# Mutational analysis of a minibinder against a Bacteroidota methyltransferase domain-containing protein

The target was a methyltransferase domain-containing protein from Bacteroidota, possibly represented here by a single domain. The starting site lay mainly along its helical N-terminal region.

Target sequence: MEPNKTTIAVGIFDKLANLYQERFMDVSLYADSFHTFCNAVSEPDASILEVACGPGNNTRFLLDIRPDFKIHGTDLAPAMLELARQNNPEAVFSLLDCRQINTLNQQFDAILCGFAFPYLSKTEAIQFINDASTQLLPGGILYISTMEDDNSKSDWQAGSTGDKIFMNYHEAGYLIPALESARFNLIYEDRKRYVSGEKPVTDLILIVRKTVS

Starting minibinder, 75 residues: SAEENQAMFNRMLALLRRLRNHLLGLPPGATGQARELKSMMRELIWAIRMYAEANGIEITPEVERFLEESQRLAQ

Structure prediction before any mutation:
């Protein structure tokens, strides 16, 4: 008996949904760093600011590990926030430029800055580190991830739709000293190396703790 | 049932929207990921149209525009 069109179409959907979950929700590639983050944020019901939350995939991963977290996600794209709310009905989301986190009238137990740094210049990235230190409680945790290469290789690049956008590479060589100057201690440093198309890509992941004093 | 068929169709559209949004949000260096997402989008669009035909679901002009725009992005 030949499979009908409904069965074929649902089978394709199931395959692609599973493939998307496994390959493209980024969460599996970064899972060890997110577990490290969750373990480092020991306070029950901890207040978390997530910067550049996108569609809330990382938000969902964190809440599956630590459902007690009180996550406030932020992004510049209203369409992304709509998806983030659908994916995470228990969290709160608002429109905010990560360069303006210092305007929030709240300190947090942790700040997770996913993939916002490629959109920040070197100066803006250092300023964000200082702002994050100010917005964290003593002993608070900061998570940063970014594309790693010589900052001098930052340039205009064609996006997935052909639009040009200026993209920044950042370097541990200036990020780690900036974090130390902002009163952070490094607790996790890792690199995820993969090939995108035919080009090697390195993602740098840093997790740091704000000094208690 | 017709309600169950519509719900599955809506889930297929929601997945396509997620693939599209992910593609549009990729950094410039992610050309391999972009290629994979585009291939997935093309296959899913085919499945969506097949499902709608098989279950008598009307593709509204709004959904048709979304499918056509998604197809162009996936090329």
């Amino acid at each position: 008996m030949e499979p009908n069109k409904t069965t074929i179409a649902v089978g394709i959907f199931d395959k692609l949904a599973n493939l998307y979950q496994e390959r493209f929700m980024d969460v599996s590639l970064y899972a060890d760093s997110f577990h490290t983050f969750c373990n480092a944020v020991s306070e029950p019901d901890a207040s978390i600011l997530e910067v550049a939350c996108g569609p809330g995939n990382n938000t969902r991963f964190l809440l599956d590990i630590r459902p007690d977290f009180k996550i406030h996600g932020t992004d510049l794209a209203p369409a992304m926030l709509e998806l983030a709310r659908q994916n995470n009905p228990e969290a709160v989301f608002s429109l905010l430029d990560c360069r303006q986190i210092n305007t929030l009238n709240q300190q947090f137990d942790a700040i997770l800055c996913g993939f916002a740094f490629p959109y920040l210049s070197k100066t803006e990235a250092i300023q964000f580190i200082n702002d994050a230190s100010t917005q964290l409680l003593p002993g608070g945790i900061l998570y940063i991830s970014t594309m790693e290469d010589d900052n001098s290789k930052s340039d205009w690049q064609a996006g997935s739709t052909g639009d040009k956008i200026f993209m920044n590479y950042h370097e541990a060589g200036y990020l780690i000293p900036a974090l130390e100057s902002a009163r952070f201690n490094l607790i996790y440093e890792d690199r995820k190396r993969y090939v995108s198309g035919e080009k090697p890509v390195t993602d740098l992941i840093l997790i740091v703790r704000k000094t208690v004093s | 049932s017709a309600e169950e068929n519509q719900a599955m169709f809506n889930r297929m559209l929601a997945l396509l929207r997620r693939l599209r949004n992910h593609l549009l949000g990729l950094p410039p260096g992610a050309t391999g990921q972009a290629r994979e997402l585009k291939s997935m989008m093309r296959e899913l669009i085919w499945a969506i149209r097949m499902y709608a035909e098989a279950n008598g679901i009307e593709i509204t002009p709004e959904v048709e525009r979304f499918l056509e725009e998604s197809q162009r992005l996936a090329q």

The binder's first two helices, joined by a short loop, covered a hydrophobic strip that included target F13, L16, Y20 and F24. Below, residues belong to the binder unless marked as the target's. All structures and outcomes were computed by structure prediction, and none was measured in the laboratory.

## L19F/G29S/Q33M/E43L

In the starting design, L19 rested on target Y20 and Q33 on target F24, while loop residue G29 grazed the surface. E43 lay against target I12 and L16 and formed a salt bridge with target K15. The modelled interaction was essentially unchanged, so the starting design remained the running best. In a shifted pose, L43 reached target M80 and L83, F19 added target L16, and M33 added target V27. These nonpolar contacts may have offset the loss of salt bridges to target K15 and K5.

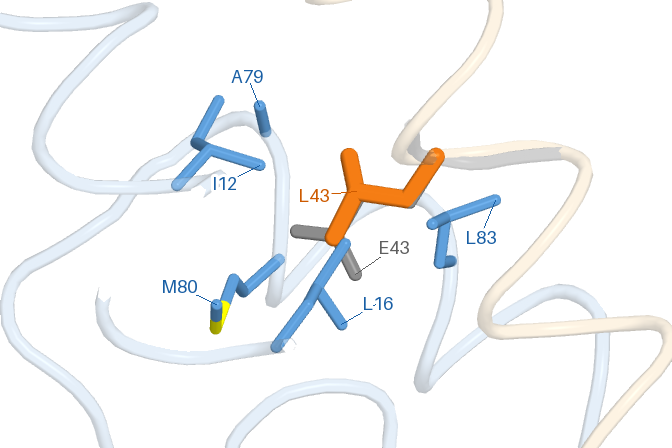
E43L near target I12, L16, M80 and L83, with the old binder overlaid on the new pose (old side chain gray, new orange, target residues blue). Throughout, dashed lines are the polar contacts of just the one model drawn; the text goes by what most predictions agree on, which may be fewer bonds.

## N21D/G29F

N21, in helix 1, had no consistent partner, and G29 only brushed target Q157 and S196. The modelled interface improved, and this variant became the running best. F29 settled against target P118, Y119 and M167, D21 met target A79 and L83, and R18 and H22 also gained contacts. The aromatic ring plausibly anchored the loop on a hydrophobic patch, although its effect was not separated from that of D21.

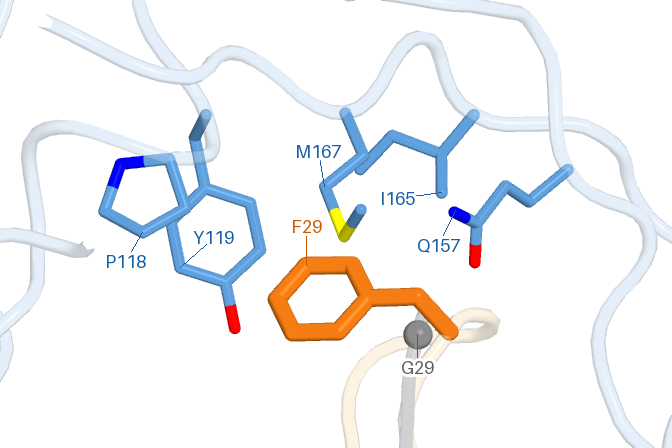
G29F near target P118, Y119 and M167, with the old binder overlaid on the new pose.

## L37M/M40W

In helix 2, L37 contacted target Y20 and F24, and M40 lay across target L16, L19 and Y20. The pair was predicted to destabilize the complex and was dropped. W40 kept those partners and added target R23, but M37 made no lasting contact. Lost leucine packing or the bulk of tryptophan may have loosened the fit.

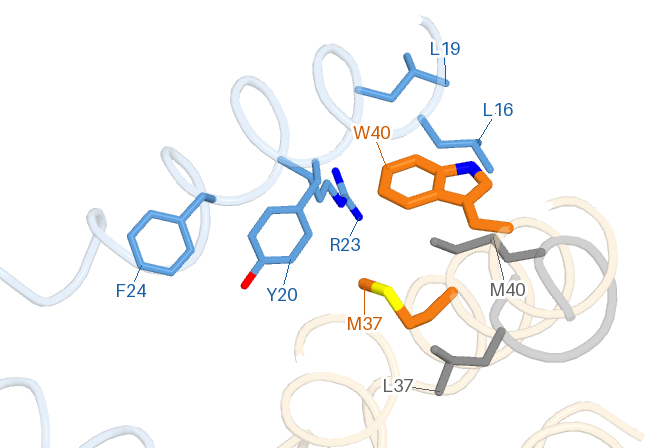
L37M and M40W beside target L16, L19, Y20, R23 and F24.

## M12I/T31M/L37D/M50V

M12 had covered target A9, V10 and F13, and T31 touched target G159. L37 lay on target Y20 and F24, and M50 on target K5 and I8. The modelled interaction became much weaker, and the running best stood. The variant could not be placed reliably, leaving no contacts to interpret. A charged aspartate facing aromatic rings was one plausible cost.

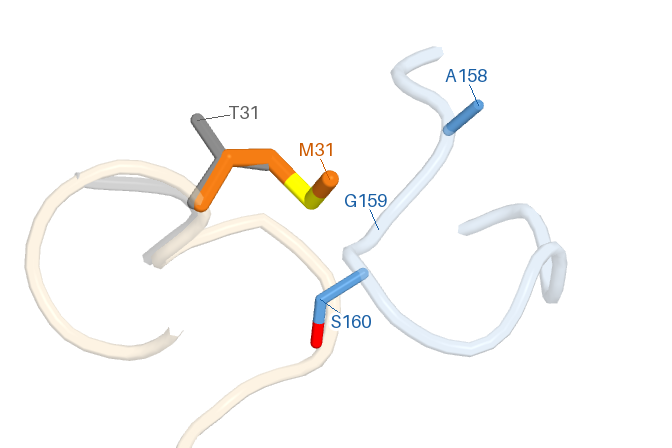
T31M near target A158, G159 and S160, with the variant overlaid on the earlier pose.

## L24E/G25A/M50L

At the end of helix 1, L24 and G25 skimmed the surface around target A79, while M50 contacted target K5 and I8. The modelled interface deteriorated, and the variant was set aside. A25 gained packing on target M80 and L50 on target A9, whereas E43 lost target L16. These modest changes did not clearly explain the decline.

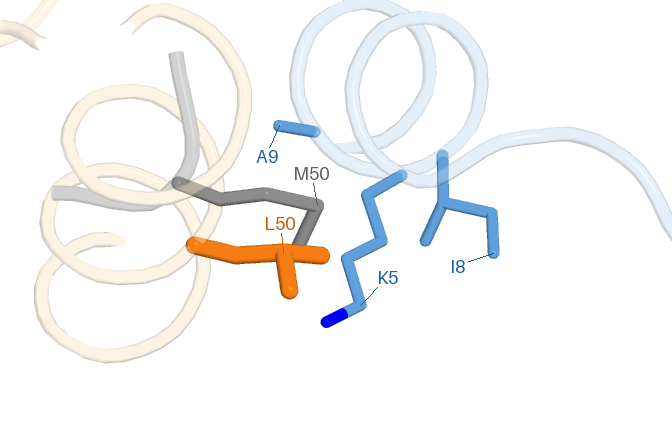
M50L beside target K5, I8 and A9.

## L24Q/Q33E/W46M

L24 lightly touched target A79, Q33 lay on target F24, and W46 rested on target I12. Together the mutations were predicted to stabilize the complex, and all were carried forward. The contacts offered no clear reason: Q24 and E33 kept the same partners, and M46 only grazed target I12.

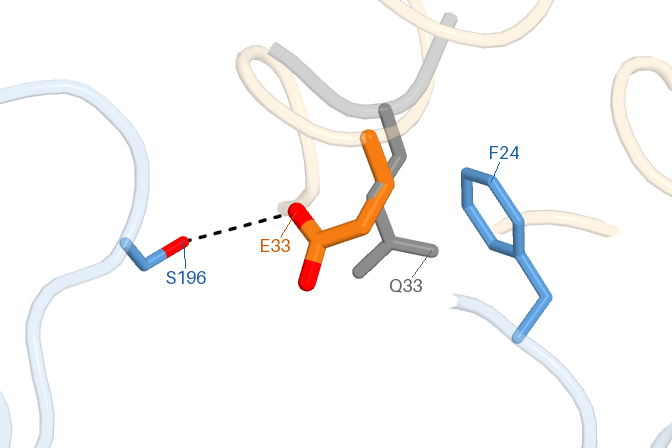
Q33E with target F24 and S196.

## R18F/F29S/E43L

R18 contacted target L83 and hydrogen-bonded to target Q86, and F29 sat against target P118, M147 and M167. E43 paired with target K15 while touching target I12 and L16. A large deterioration of the modelled interface followed, and the mutations were discarded. No dependable pose emerged. Removing the loop's ring or the charged partners of target Q86 and K15 could each have contributed.

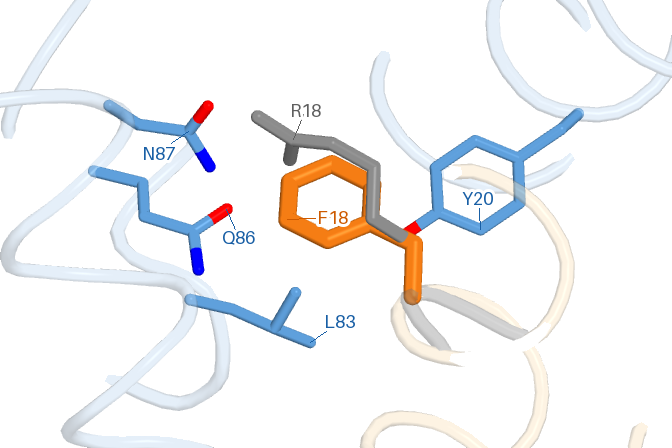
R18F near target Y20, L83, Q86 and N87, with the variant overlaid on the earlier pose.

## R18Q/L44G/Y51F

R18 engaged target L83 and Q86, L44 contacted target F13 and L16, and Y51 covered target T6, A9 and V10. The modelled interaction held about level, leaving the running best in place. Q18 retained only target L83, and G44 nearly lost contact. F51 kept the tyrosine's partners, suggesting that the ring sufficed there. A new backbone hydrogen bond between P28 and target S160 may have compensated for the losses.

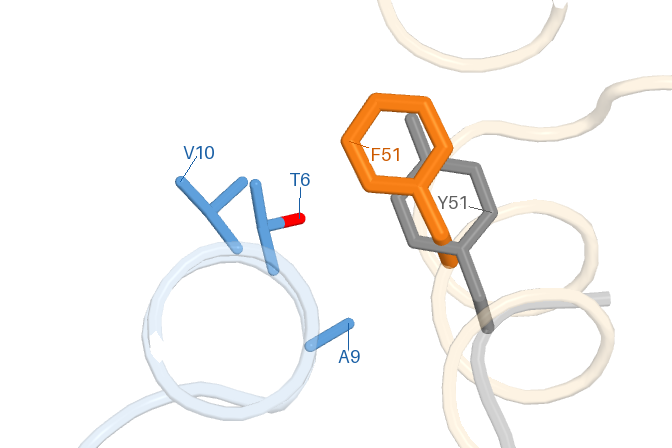
Y51F beside target T6, A9 and V10.

## M12Y/D21L/F29D

M12 rested on target A9, V10 and F13, D21 on target A79 and L83, and F29 on target P118, M147 and M167. This combination was predicted to destabilize the complex severely and was not kept. Its binding geometry was uncertain. Aspartate would be expected to suit the loop's nonpolar patch poorly, but the other mutations may have shared responsibility.

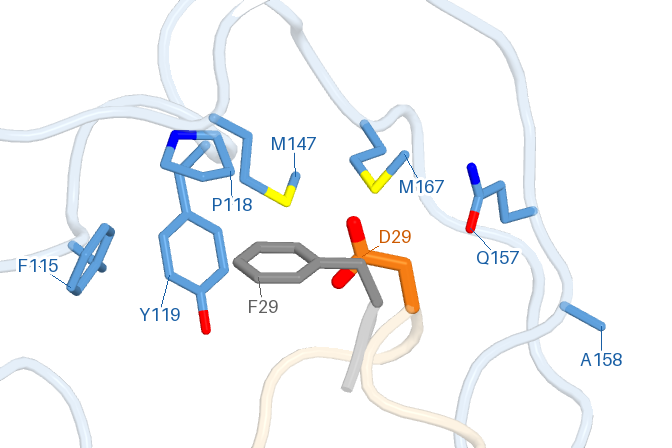
F29D near target P118, Y119, M147 and M167, with the variant overlaid on the earlier pose.

## L15I/F29M/A47G/E53K

L15 contacted target F13, L16 and A17, and F29 occupied the patch around target M167. A47 faced target A9 and I12, while E53 brushed target K5. The modelled interaction weakened sharply, so the running best was retained. Without a trustworthy pose, the cause remained open. Flexible methionine may have replaced the flat ring poorly, and glycine and isoleucine generally favor helices less than the residues they replaced.

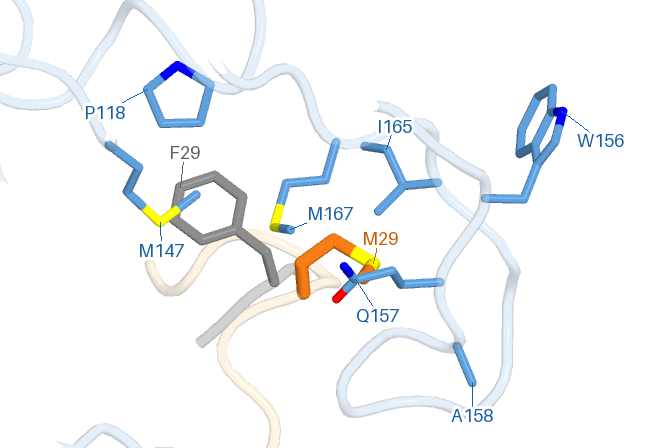
F29M near target P118, M147, I165 and M167, with the variant overlaid on the earlier pose.

## M12W/L15Q/E33D

M12 and L15 together covered target A9, V10, F13, L16 and A17, and E33 touched target F24. The modelled interface was little changed, and the variant was not adopted. W12 lay on target F13 and A17, Q15 made only glancing contact, and D33 stayed on target F24. The larger tryptophan may have replaced some of the packing that leucine had supplied.

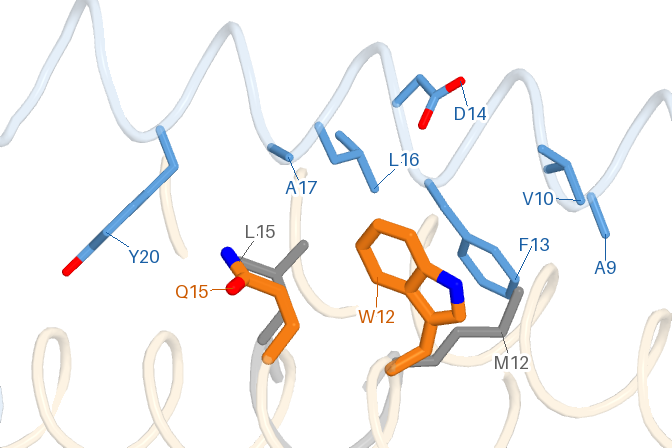
M12W and L15Q with target A9, V10, F13, L16, A17 and Y20.

## R18Q/A30M/E33D/E43M

R18 contacted target L83 and Q86, A30 had no regular partner, and E33 lay on target F24. E43 touched target I12 and L16 and bridged to target K15. The modelled interaction grew stronger, making this the running best. Q18, D33 and M43 retained target L83, F24 and L16, respectively, and M30 remained free. P28 gained a backbone hydrogen bond to target S160, and T31 packed against target G159 and S160. A better-seated loop may have helped, although that bond had also appeared in R18Q/L44G/Y51F without a net gain.

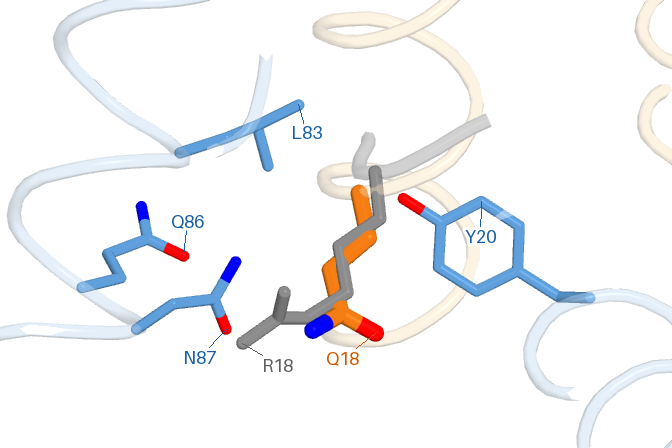
R18Q near target Y20, L83, Q86 and N87.

## L15F/Q18R/F29S/M43L

L15 lay on target F13, L16 and A17, Q18 on target L83, and M43 on target L16. F29 now nestled among target P118, Y119, I165 and M167. The modelled interface deteriorated greatly, and nothing was carried forward. F15, R18 and L43 all gained contacts, whereas S29 hydrogen-bonded to target Y119 and kept target M167 but lost target P118 and I165. The added contacts apparently could not make up for the missing ring.

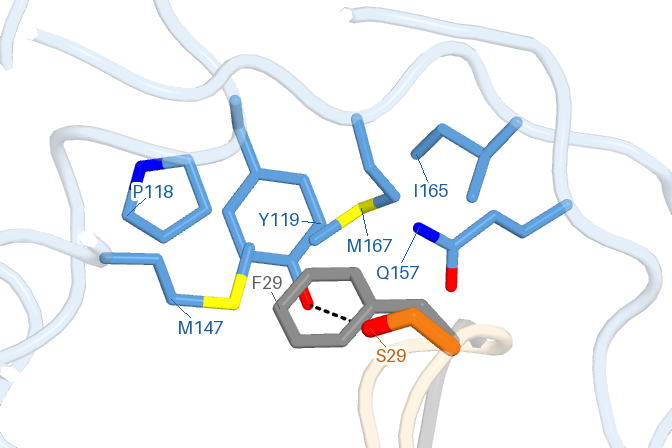
F29S with target P118, Y119, I165 and M167.

## H22L/P28Y/N55S

Each original residue made a hydrogen bond: H22 to target Y20, P28 through its backbone to target S160, and N55 to target T6. The mutations were predicted to destabilize the complex substantially and were rejected. All of these bonds disappeared. L22 preserved the histidine's packing, while Y28 and S55 scarcely reached the target. Lost polar pairing, a loop less constrained without proline, or both could account for the result.

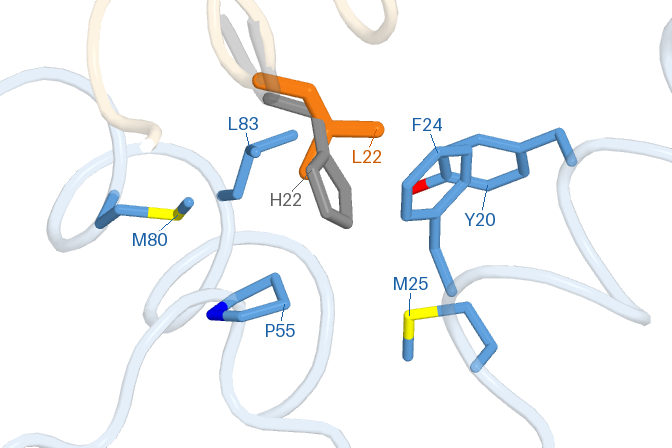
H22L among target Y20, F24, P55, M80 and L83.

## Q24M/F29H

Q24 only skimmed target A79, while F29 contacted target P118, Y119, I165 and M167. The modelled interaction was far weaker, and the running best stayed. M24 reached target T161, but H29 exchanged the phenylalanine's partners for target M147, and D21 and H22 lost contacts. A smaller, more polar ring seemed insufficient to hold the loop in place, although Q24M may also have moved it.

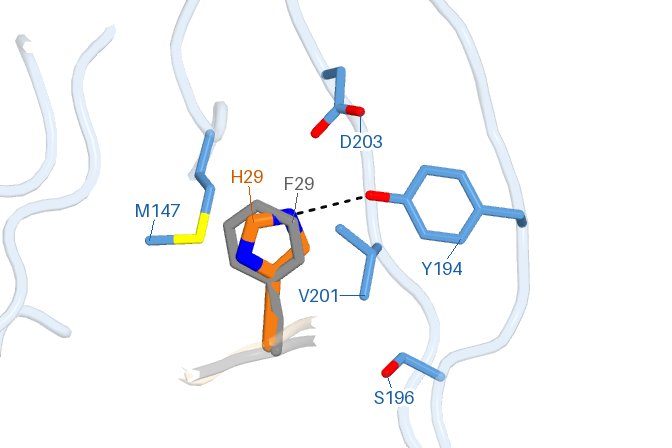
F29H near target M147, Y194 and V201, with the old binder overlaid on the new pose.

## E36D/M40Q/E53R/N55I

Along helix 2, E36 formed a salt bridge with target R23 and touched target F24, and M40 covered target L16, L19 and Y20. E53 grazed target K5, and N55 hydrogen-bonded to target T6. The modelled interface deteriorated markedly, and the set was dropped. D36 kept the bridge but lost target F24, Q40 lost target Y20, R53 had no stable partner, and I55 traded the hydrogen bond for contact with target M1. Poorer coverage of the aromatic strip and the lost bond probably both contributed.

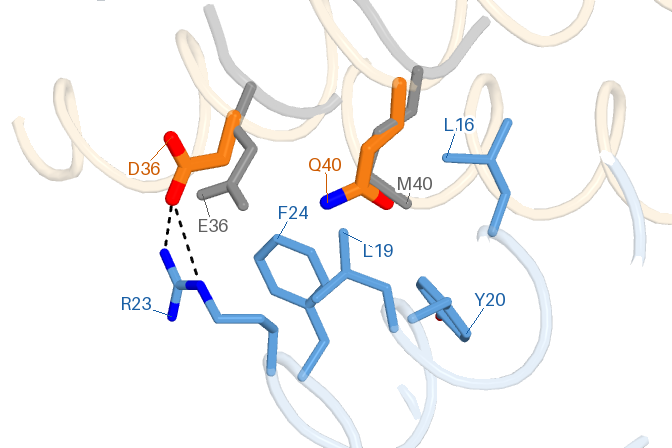
E36D and M40Q beside target L16, L19, Y20, R23 and F24.

## G25A/F29S/D33E/Q71E

G25 brushed target A77, A79 and M80, F29 filled the patch around target P118, and D33 touched target F24. Q71, in helix 3, made no sustained contact. Strong destabilization of the complex was predicted, so the running best was unchanged. Although A25 met target M80 and E33 hydrogen-bonded to target S196, S29 retained only target M167, and P28 lost its backbone bond. This again suggested a poorly anchored loop.

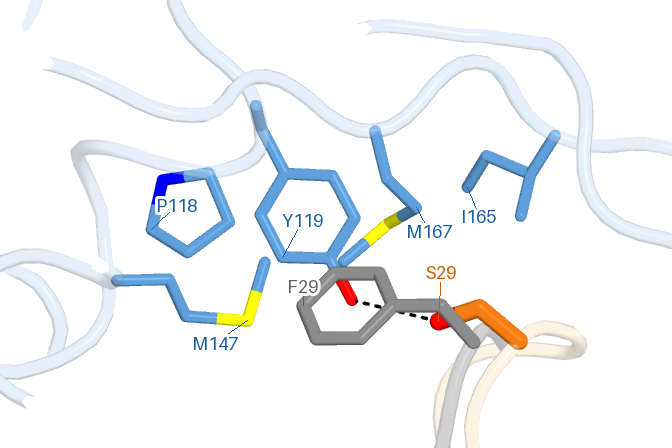
F29S near target P118, Y119, M147, I165 and M167.

## E36F/M43W/M50Q

E36 paired with target R23 and touched target F24, M43 rested on target L16, and M50 covered target K5, I8 and A9. The modelled interaction became much weaker, and the variant was discarded. F36 lay on target L19, R23 and F24, while D33 took over the salt bridge. W43 switched to target I12, and Q50 only grazed target K5. Lost methionine packing or poorly accommodated aromatic bulk may have been responsible.

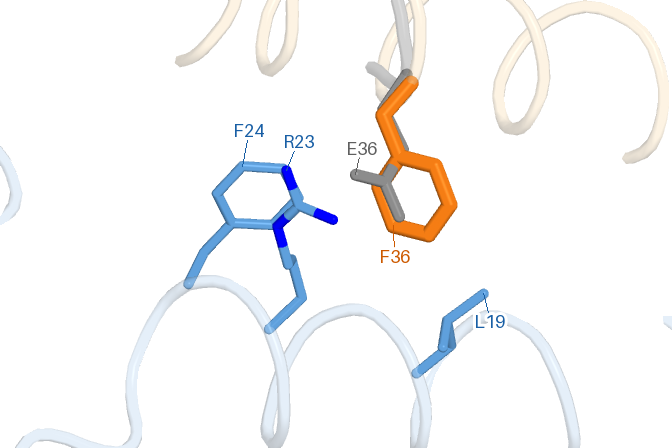
E36F beside target L19, R23 and F24.

## The combined design: R18Q/N21D/L24Q/G29F/A30M/Q33D/E43M/W46M

The overall best design accumulated N21D/G29F, L24Q/Q33E/W46M and R18Q/A30M/E33D/E43M. Its modelled interaction was far stronger than that of the starting design, and its interface was predicted with confidence.

Final sequence: SAEENQAMFNRMLALLRQLRDHLQGLPPFMTGDARELKSMMRMLIMAIRMYAEANGIEITPEVERFLEESQRLAQ

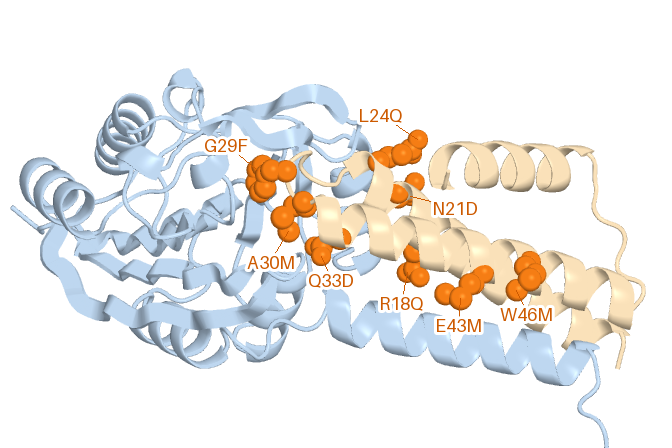
The whole final complex, with the target pale blue, the binder pale orange and side chains that differ from the start as orange spheres.

The predictions favored a binder that covered the target's helical strip with mostly nonpolar side chains and reached a second patch with its loop. M8, M12, L15, L19, L37, M40, L44, A47, M50 and Y51 lined the strip. In the loop, they favored phenylalanine at position 29 against target P118, Y119, I165 and M167, preceded by proline. Every variant replacing F29, whether with serine, aspartate, methionine or histidine, was predicted to be far weaker, although none changed it alone.

The favored polar contacts were H22 with target Y20, E36 with target R23 and N55 with target T6. Positions 18, 33 and 43 accepted more than one side chain, and particular combinations tolerated changes at 12, 15, 44 and 51. With the caveat that mutations always came in groups, the predictions favored keeping glycine at 25, leucine at 37 and methionine at 40 and 50, and avoiding extra contacts gained at the expense of the loop's aromatic packing or these polar pairs.